A binder to the RNA polymerase sigma-70 factor from Pinibacter must reconcile two kinds of chemistry. The helical surface at this site carries leucines, methionines and aromatic rings that are best shielded from water, but among them lie charged side chains that need either solvent or a partner. The starting point is a 75-residue helical minibinder. All structures here are models, and whether binding goes up or down is a computed prediction that no experiment has checked.

Target: MSNFGDHLILQLIKEGQIEGYRALFARYYKPLCMQAYLLLKNNEDAEDVVQSTFIYLWNNNKFENIQTSLSAYLGTSVRHACLTHLRKSRKEQEGMDDYLTLNASDDHHDVEHMDEVFKKMEGEIEQLPTQCKQIFQLVYFEKKSYQEAADSAGVSINTVKTQLKIAMSRLRAAMKEQ

Starting binder: SLEELRREVREFIRELKRLIRKTDNRRLKILIIRYIVNMEDFEEEIKDHIDDDDVEAFKIMYNSIKSRIEKLKSQ

Backbone model:
Amino acid sequence: MSNFGDHLILQLIKEGQIEGYRALFARYYKPLCMQAYLLLKNNEDAEDVVQSTFIYLWNNNKFENIQTSLSAYLGTSVRHACLTHLRKSRKEQEGMDDYLTLNASDDHHDVEHMDEVFKKMEGEIEQLPTQCKQIFQLVYFEKKSYQEAADSAGVSINTVKTQLKIAMSRLRAAMKEQ
Amino acid sequence: SLEELRREVREFIRELKRLIRKTDNRRLKILIIRYIVNMEDFEEEIKDHIDDDDVEAFKIMYNSIKSRIEKLKSQ
């Protein structure tokens, strides 16, 4: 059983227990890397920034005085670190005038990453409950209106809306548990 | 303003949901779903607290997502 709440994660970290850090990484590492990638457009840099942020927070006892939710604190911390990284990179380019170094192909690494994302998301969609999956596919992949999806699935429009909300919630949860 | 950022994020999520329905490209649809999840996570993270860096981060993420979607539409 590895289902920790954020309060338990923080308690374990404050007690110096490695299980707190393992749970922190399990819950937050991949989602934070995904956000960092949107900012940095480089997968290695994104992973480095997220890892360095966790190490910084640990070494400076920053988990002891969190005033917001853990997710908000980590999100803000990673985004701040990403912007610091971008600002530093801009300075180095101005000093060296080496624009071509940053044009090297993030596209190649990004293509491999996208294939993994595609496979993972397809798997999560296939694991949706039967009615939920049917409605999700009718609306998002088959371009059906809510009424058309309702008619096809034999349910009300309100059920369609509820099932779409459930589908997105489950996909979100699955992405966090990676 | 902070309230403006929350509104802009919400509007962007709605835009992504509309875009998902307009494309026939299954890989693009799946990528957009992932972006929706990312933006909904960001929305929750800024729900009660917004840093000035969050405003700048959103602008960068917005442009990154739009650019990537346009690139894949042309393929």

Each mutant is compared with the reference, the best design up to that point. Substitutions are always in the binder.

With R26D+E40D+D41E, predicted affinity falls sharply. In the reference, R26 forms a salt bridge with target E122, while E40 and D41 pair with target R172. The mutant cannot be placed reliably, so its contacts are unknown. An aspartate facing E122 is a plausible liability, though both acids also change their reach.

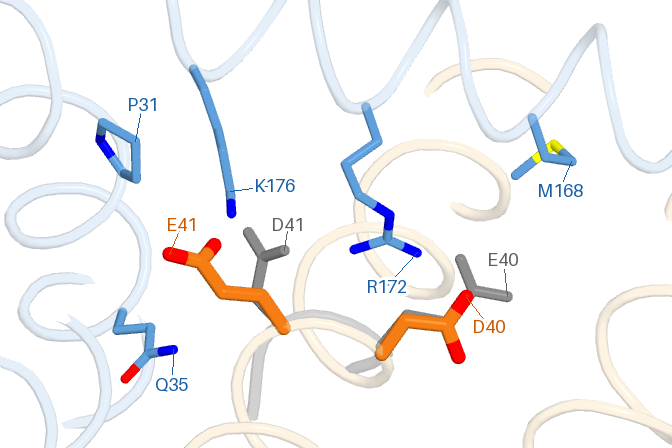
D41E and E40D near target R172 and K176, with the mutant laid onto the reference pose; old side chains are gray, new ones orange and target residues blue. The close-ups each come from a single predicted structure, whose polar contacts are dashed; a bond that most other predictions lack is treated as absent in the text.

D54N+A57E+K71N scores far below the reference. D54 and K71 ordinarily pair with target R79 and D107, and A57 sits against target L39 and R79. Again no trustworthy complex emerges. Removing those charges or forcing a carboxylate next to a leucine could each be costly.

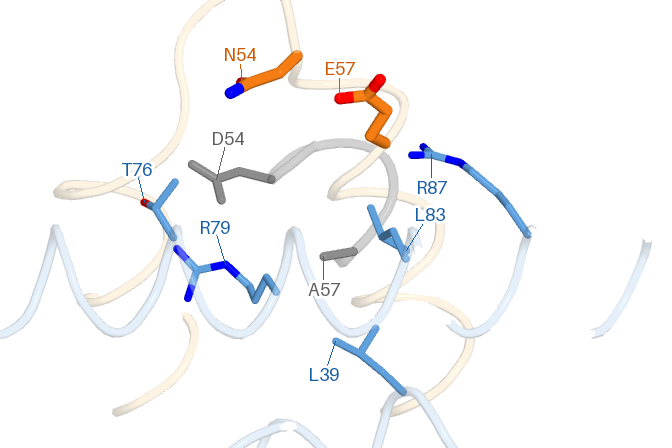
A57E and D54N, laid onto the reference pose, with target L39, R79 and L83.

Predicted affinity rises with S64N, which becomes the reference. This serine in the third helix hydrogen-bonds to the backbone of target L38. Asparagine reaches the backbone of both L38 and L39 and also touches target K41. The longer amide probably satisfies backbone groups that a hydroxyl cannot span.

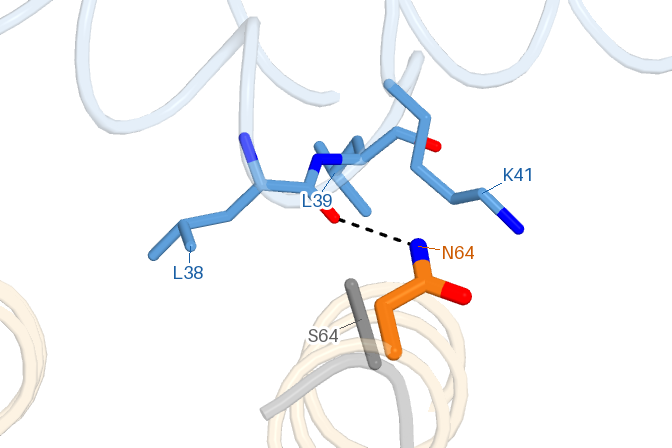
S64N beside target L38, L39 and K41.

R68M is superior by the score and is carried forward. One turn further along the same helix, arginine's salt bridge with target D110 gives way to methionine lying against D110 and M114. Binder I30 and L31 also gain contacts with target I125 and V117. Improved nonpolar packing appears to outweigh an ion pair that must compete with water.

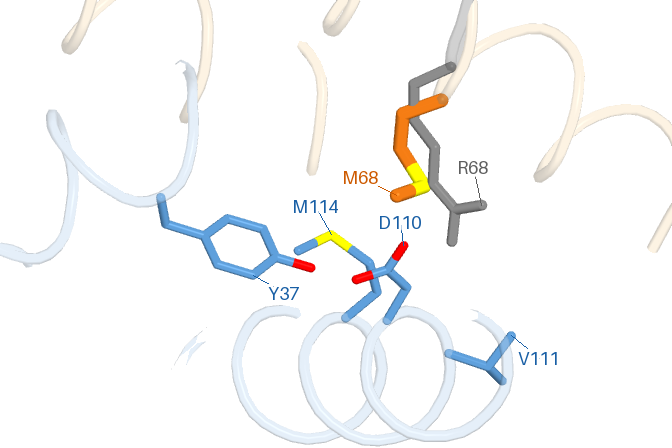
R68M with target D110, V111 and M114.

For R26K+R34K+Q75E, predicted affinity is lower. K26 preserves the bridge to target E122, and the terminal position 75 has little contact to lose. K34 keeps target M34 and V117 but loses M175, and the recent gains at I30 and L31 disappear. Lysine may cover this greasy patch less well while still bringing a charge to it.

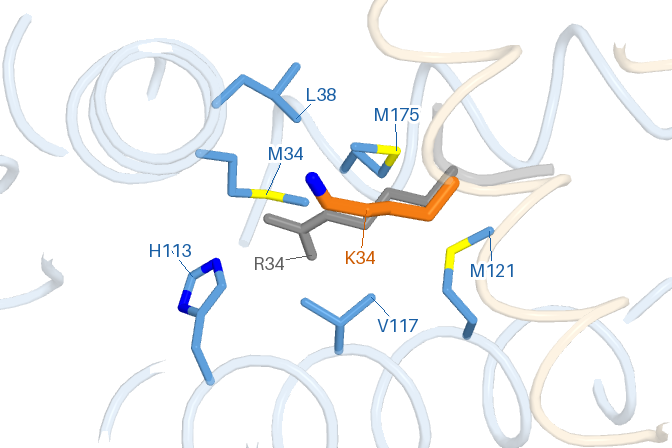
R34K among target M34, V117, M121 and M175.

I20N+I30L+R34L increases predicted affinity, and all three substitutions are kept. Position 20 still touches target Y140. In the second helix, L30 retains target F118, M121 and F141 while trading I125 for E122, and L34 retains M34 and V117 while trading M175 for M121. Taking a charge out of this hydrophobic cluster is an attractive explanation, but no substitution is tested alone.

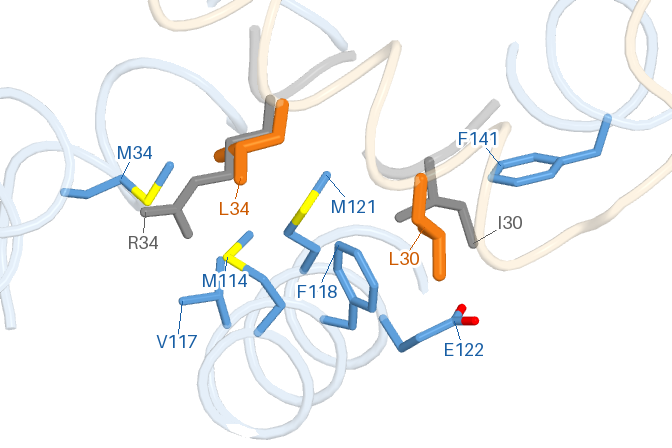
I30L and R34L with target M34, V117, F118, M121 and F141.

K71A leaves predicted affinity essentially unchanged and is not adopted. The salt bridge to target D107 goes, and the binder settles in a shifted position, with alanine grazing target A72. The bridge seems dispensable, although the movement complicates that reading.

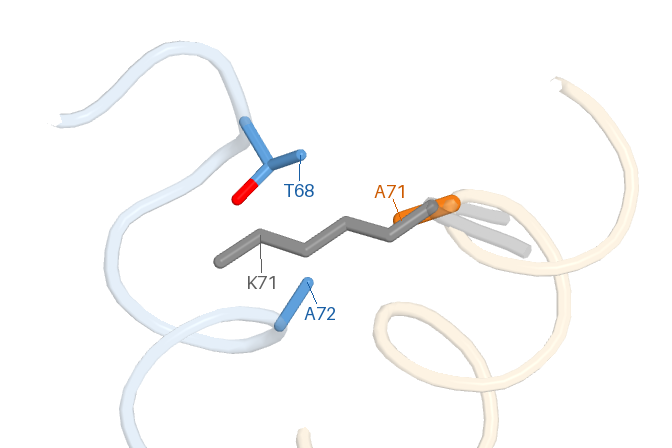
K71A near target T68 and A72, with the old binder laid onto the new pose.

E40A+E45A+N64Y is inferior by the score. E40 has only marginal contact by now, but E45A removes a salt bridge with target R79. Y64 lies against target L38 and K41 without asparagine's backbone hydrogen bonds. Either polar loss could account for the result.

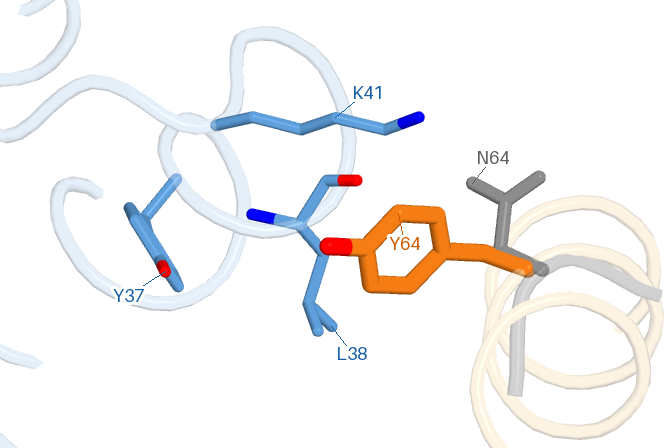
N64Y with target Y37, L38 and K41, the old binder laid onto the new pose.

Predicted affinity decreases steeply with E45R alone. Glutamate touches target A72 and pairs with R79; arginine instead hydrogen-bonds to target S71 and comes close to the like charge of K176. The new bonds apparently cannot repay a charge reversal in such basic surroundings.

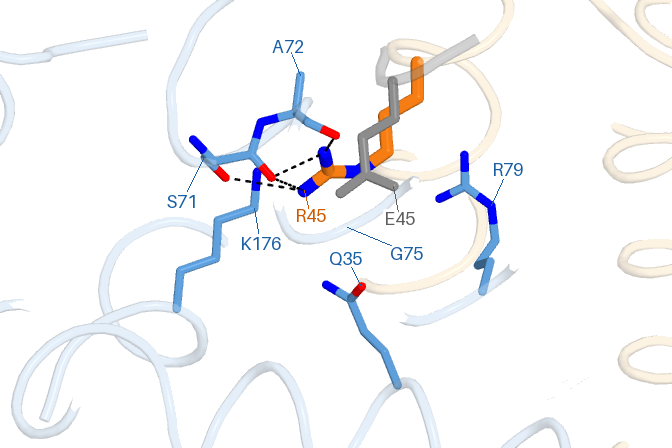
E45R with target S71, A72, R79 and K176.

K17E+T23A+A57I scores above the reference and replaces it. Positions 17 and 23 only brush target Y140 and K143, before and after. At 57, alanine touches target R79 and L83, whereas isoleucine extends to L39 and H80 as well. Better filling of this space is the likeliest cause, though it is not isolated, and the gain comes despite binder D54 losing its bridge to R79.

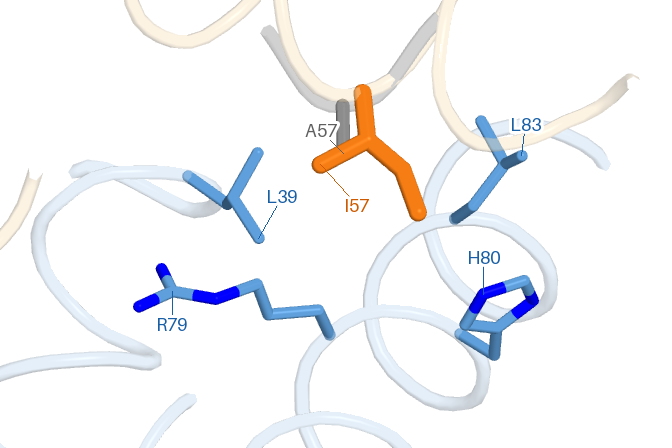
A57I among target L39, R79, H80 and L83.

With F42K+E45G+M68Q, predicted affinity falls. A lysine replaces the phenyl ring against target R79, setting two positive charges together, and glycine removes both the E45 salt bridge and its packing. M68 has no persistent contact in this reference, and glutamine adds little. The damage therefore probably centers on R79, although binder D41 also loses its bridge to target R172.

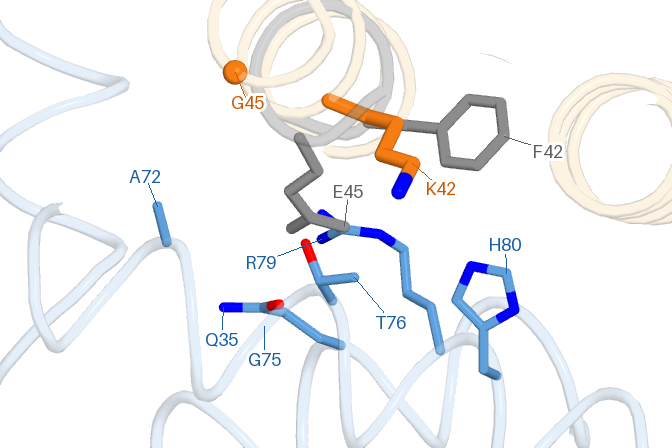
E45G and F42K around target A72, G75 and R79.

K22E+I46V+K47R scores about level with the reference, which stands. Positions 46 and 47 have no lasting contact in either form, and position 22 only skims target K143. A new bridge from binder E44 to target R172 brings no evident benefit.

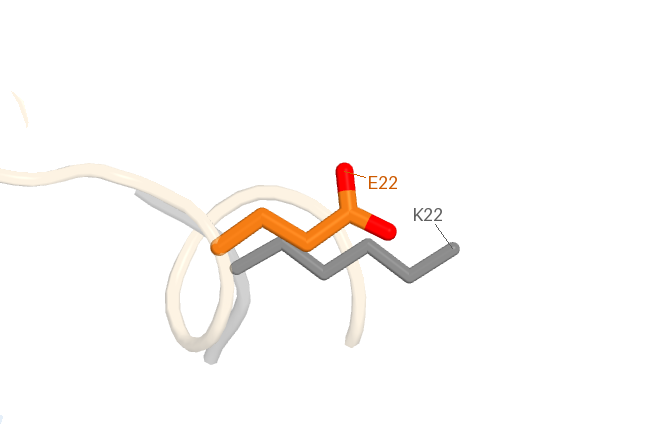
K22E, with no target residue near enough to draw.

K22E by itself also leaves predicted affinity much the same and is set aside. An acid might be expected to suit target K143, but the contact remains glancing, presumably too remote for the charge to matter.

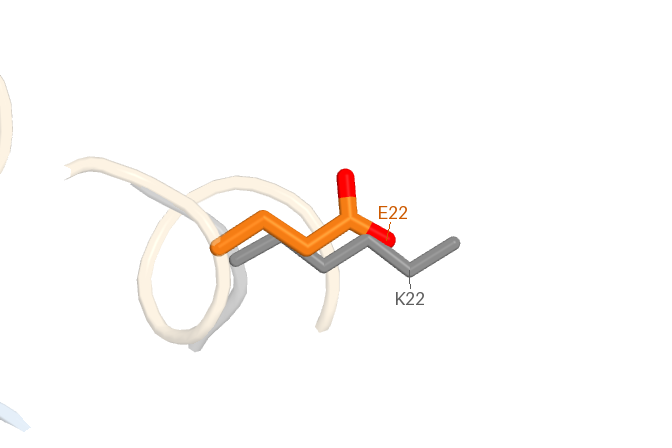
The single substitution K22E, with no target residue within drawing range.

Predicted affinity is much lower for L30M+E56D+I60F. M30 keeps leucine's neighbors and adds target I125. The shorter D56, however, loses target L83 and the bridge to R87, F60 loses isoleucine's hold on target L39 and L86, and the binder shifts. Too little reach at 56 or too much bulk at 60 may unseat the third helix.

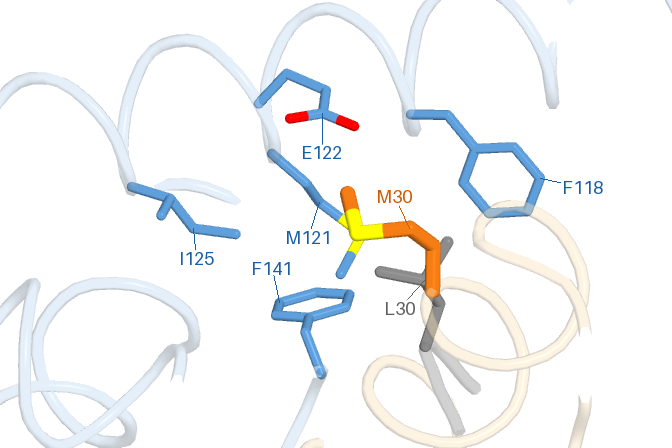
L30M with target F118, M121, E122, I125 and F141.

R21Q+E40N+I60V is roughly equal by the score, so the reference stays. Q21 turns a faint contact into a hydrogen bond with the backbone of target V139. N40 still touches target R172 but loses a backbone hydrogen bond to it, and V60 keeps target L39 and L86. These substitutions are either individually mild or offset one another.

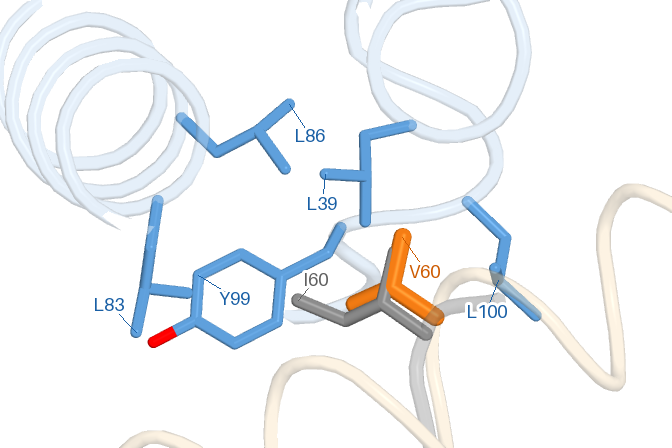
I60V with target L39, L83 and L86.

The best design thus combines K17E+I20N+T23A+I30L+R34L+A57I+S64N+R68M. Its modelled interface is confident, and its predicted affinity is far higher than at the start.

Final binder: SLEELRREVREFIRELERLNRKADNRRLKLLIILYIVNMEDFEEEIKDHIDDDDVEIFKIMYNNIKSMIEKLKSQ

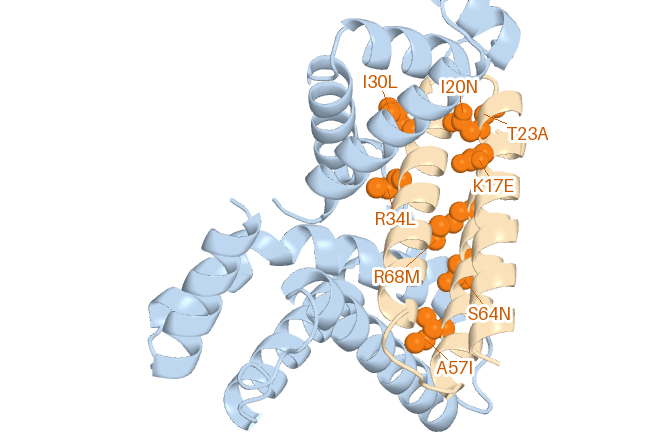
The final complex, with the target pale blue, the binder pale orange and side chains that differ from the start as orange spheres.

For this target, the predictions favor two nonpolar patches framed by matched charges. Aliphatic residues at binder positions 30, 33 and 34 cover the cluster around target F118, M121 and F141. Branched ones at 57 and 60, with M61, cover the leucine-rich surface around target L39. Asparagine suits 64, where it bonds to the target backbone, and methionine is preferred to arginine at 68, though its own contacts do not persist.

Among the charges, the clearest preference is for glutamate at 45, facing target R79. The favored design also keeps binder R26 opposite target E122, D41 opposite R172 and K176, and E56 opposite R87, while the charges at 22 and 71 matter little. Arginine at 45 is best avoided. On the weaker evidence of combined substitutions, so are lysine at 34 or 42, acids at 26 or 57, a shortened acid at 56, and aromatic rings at 60 or 64.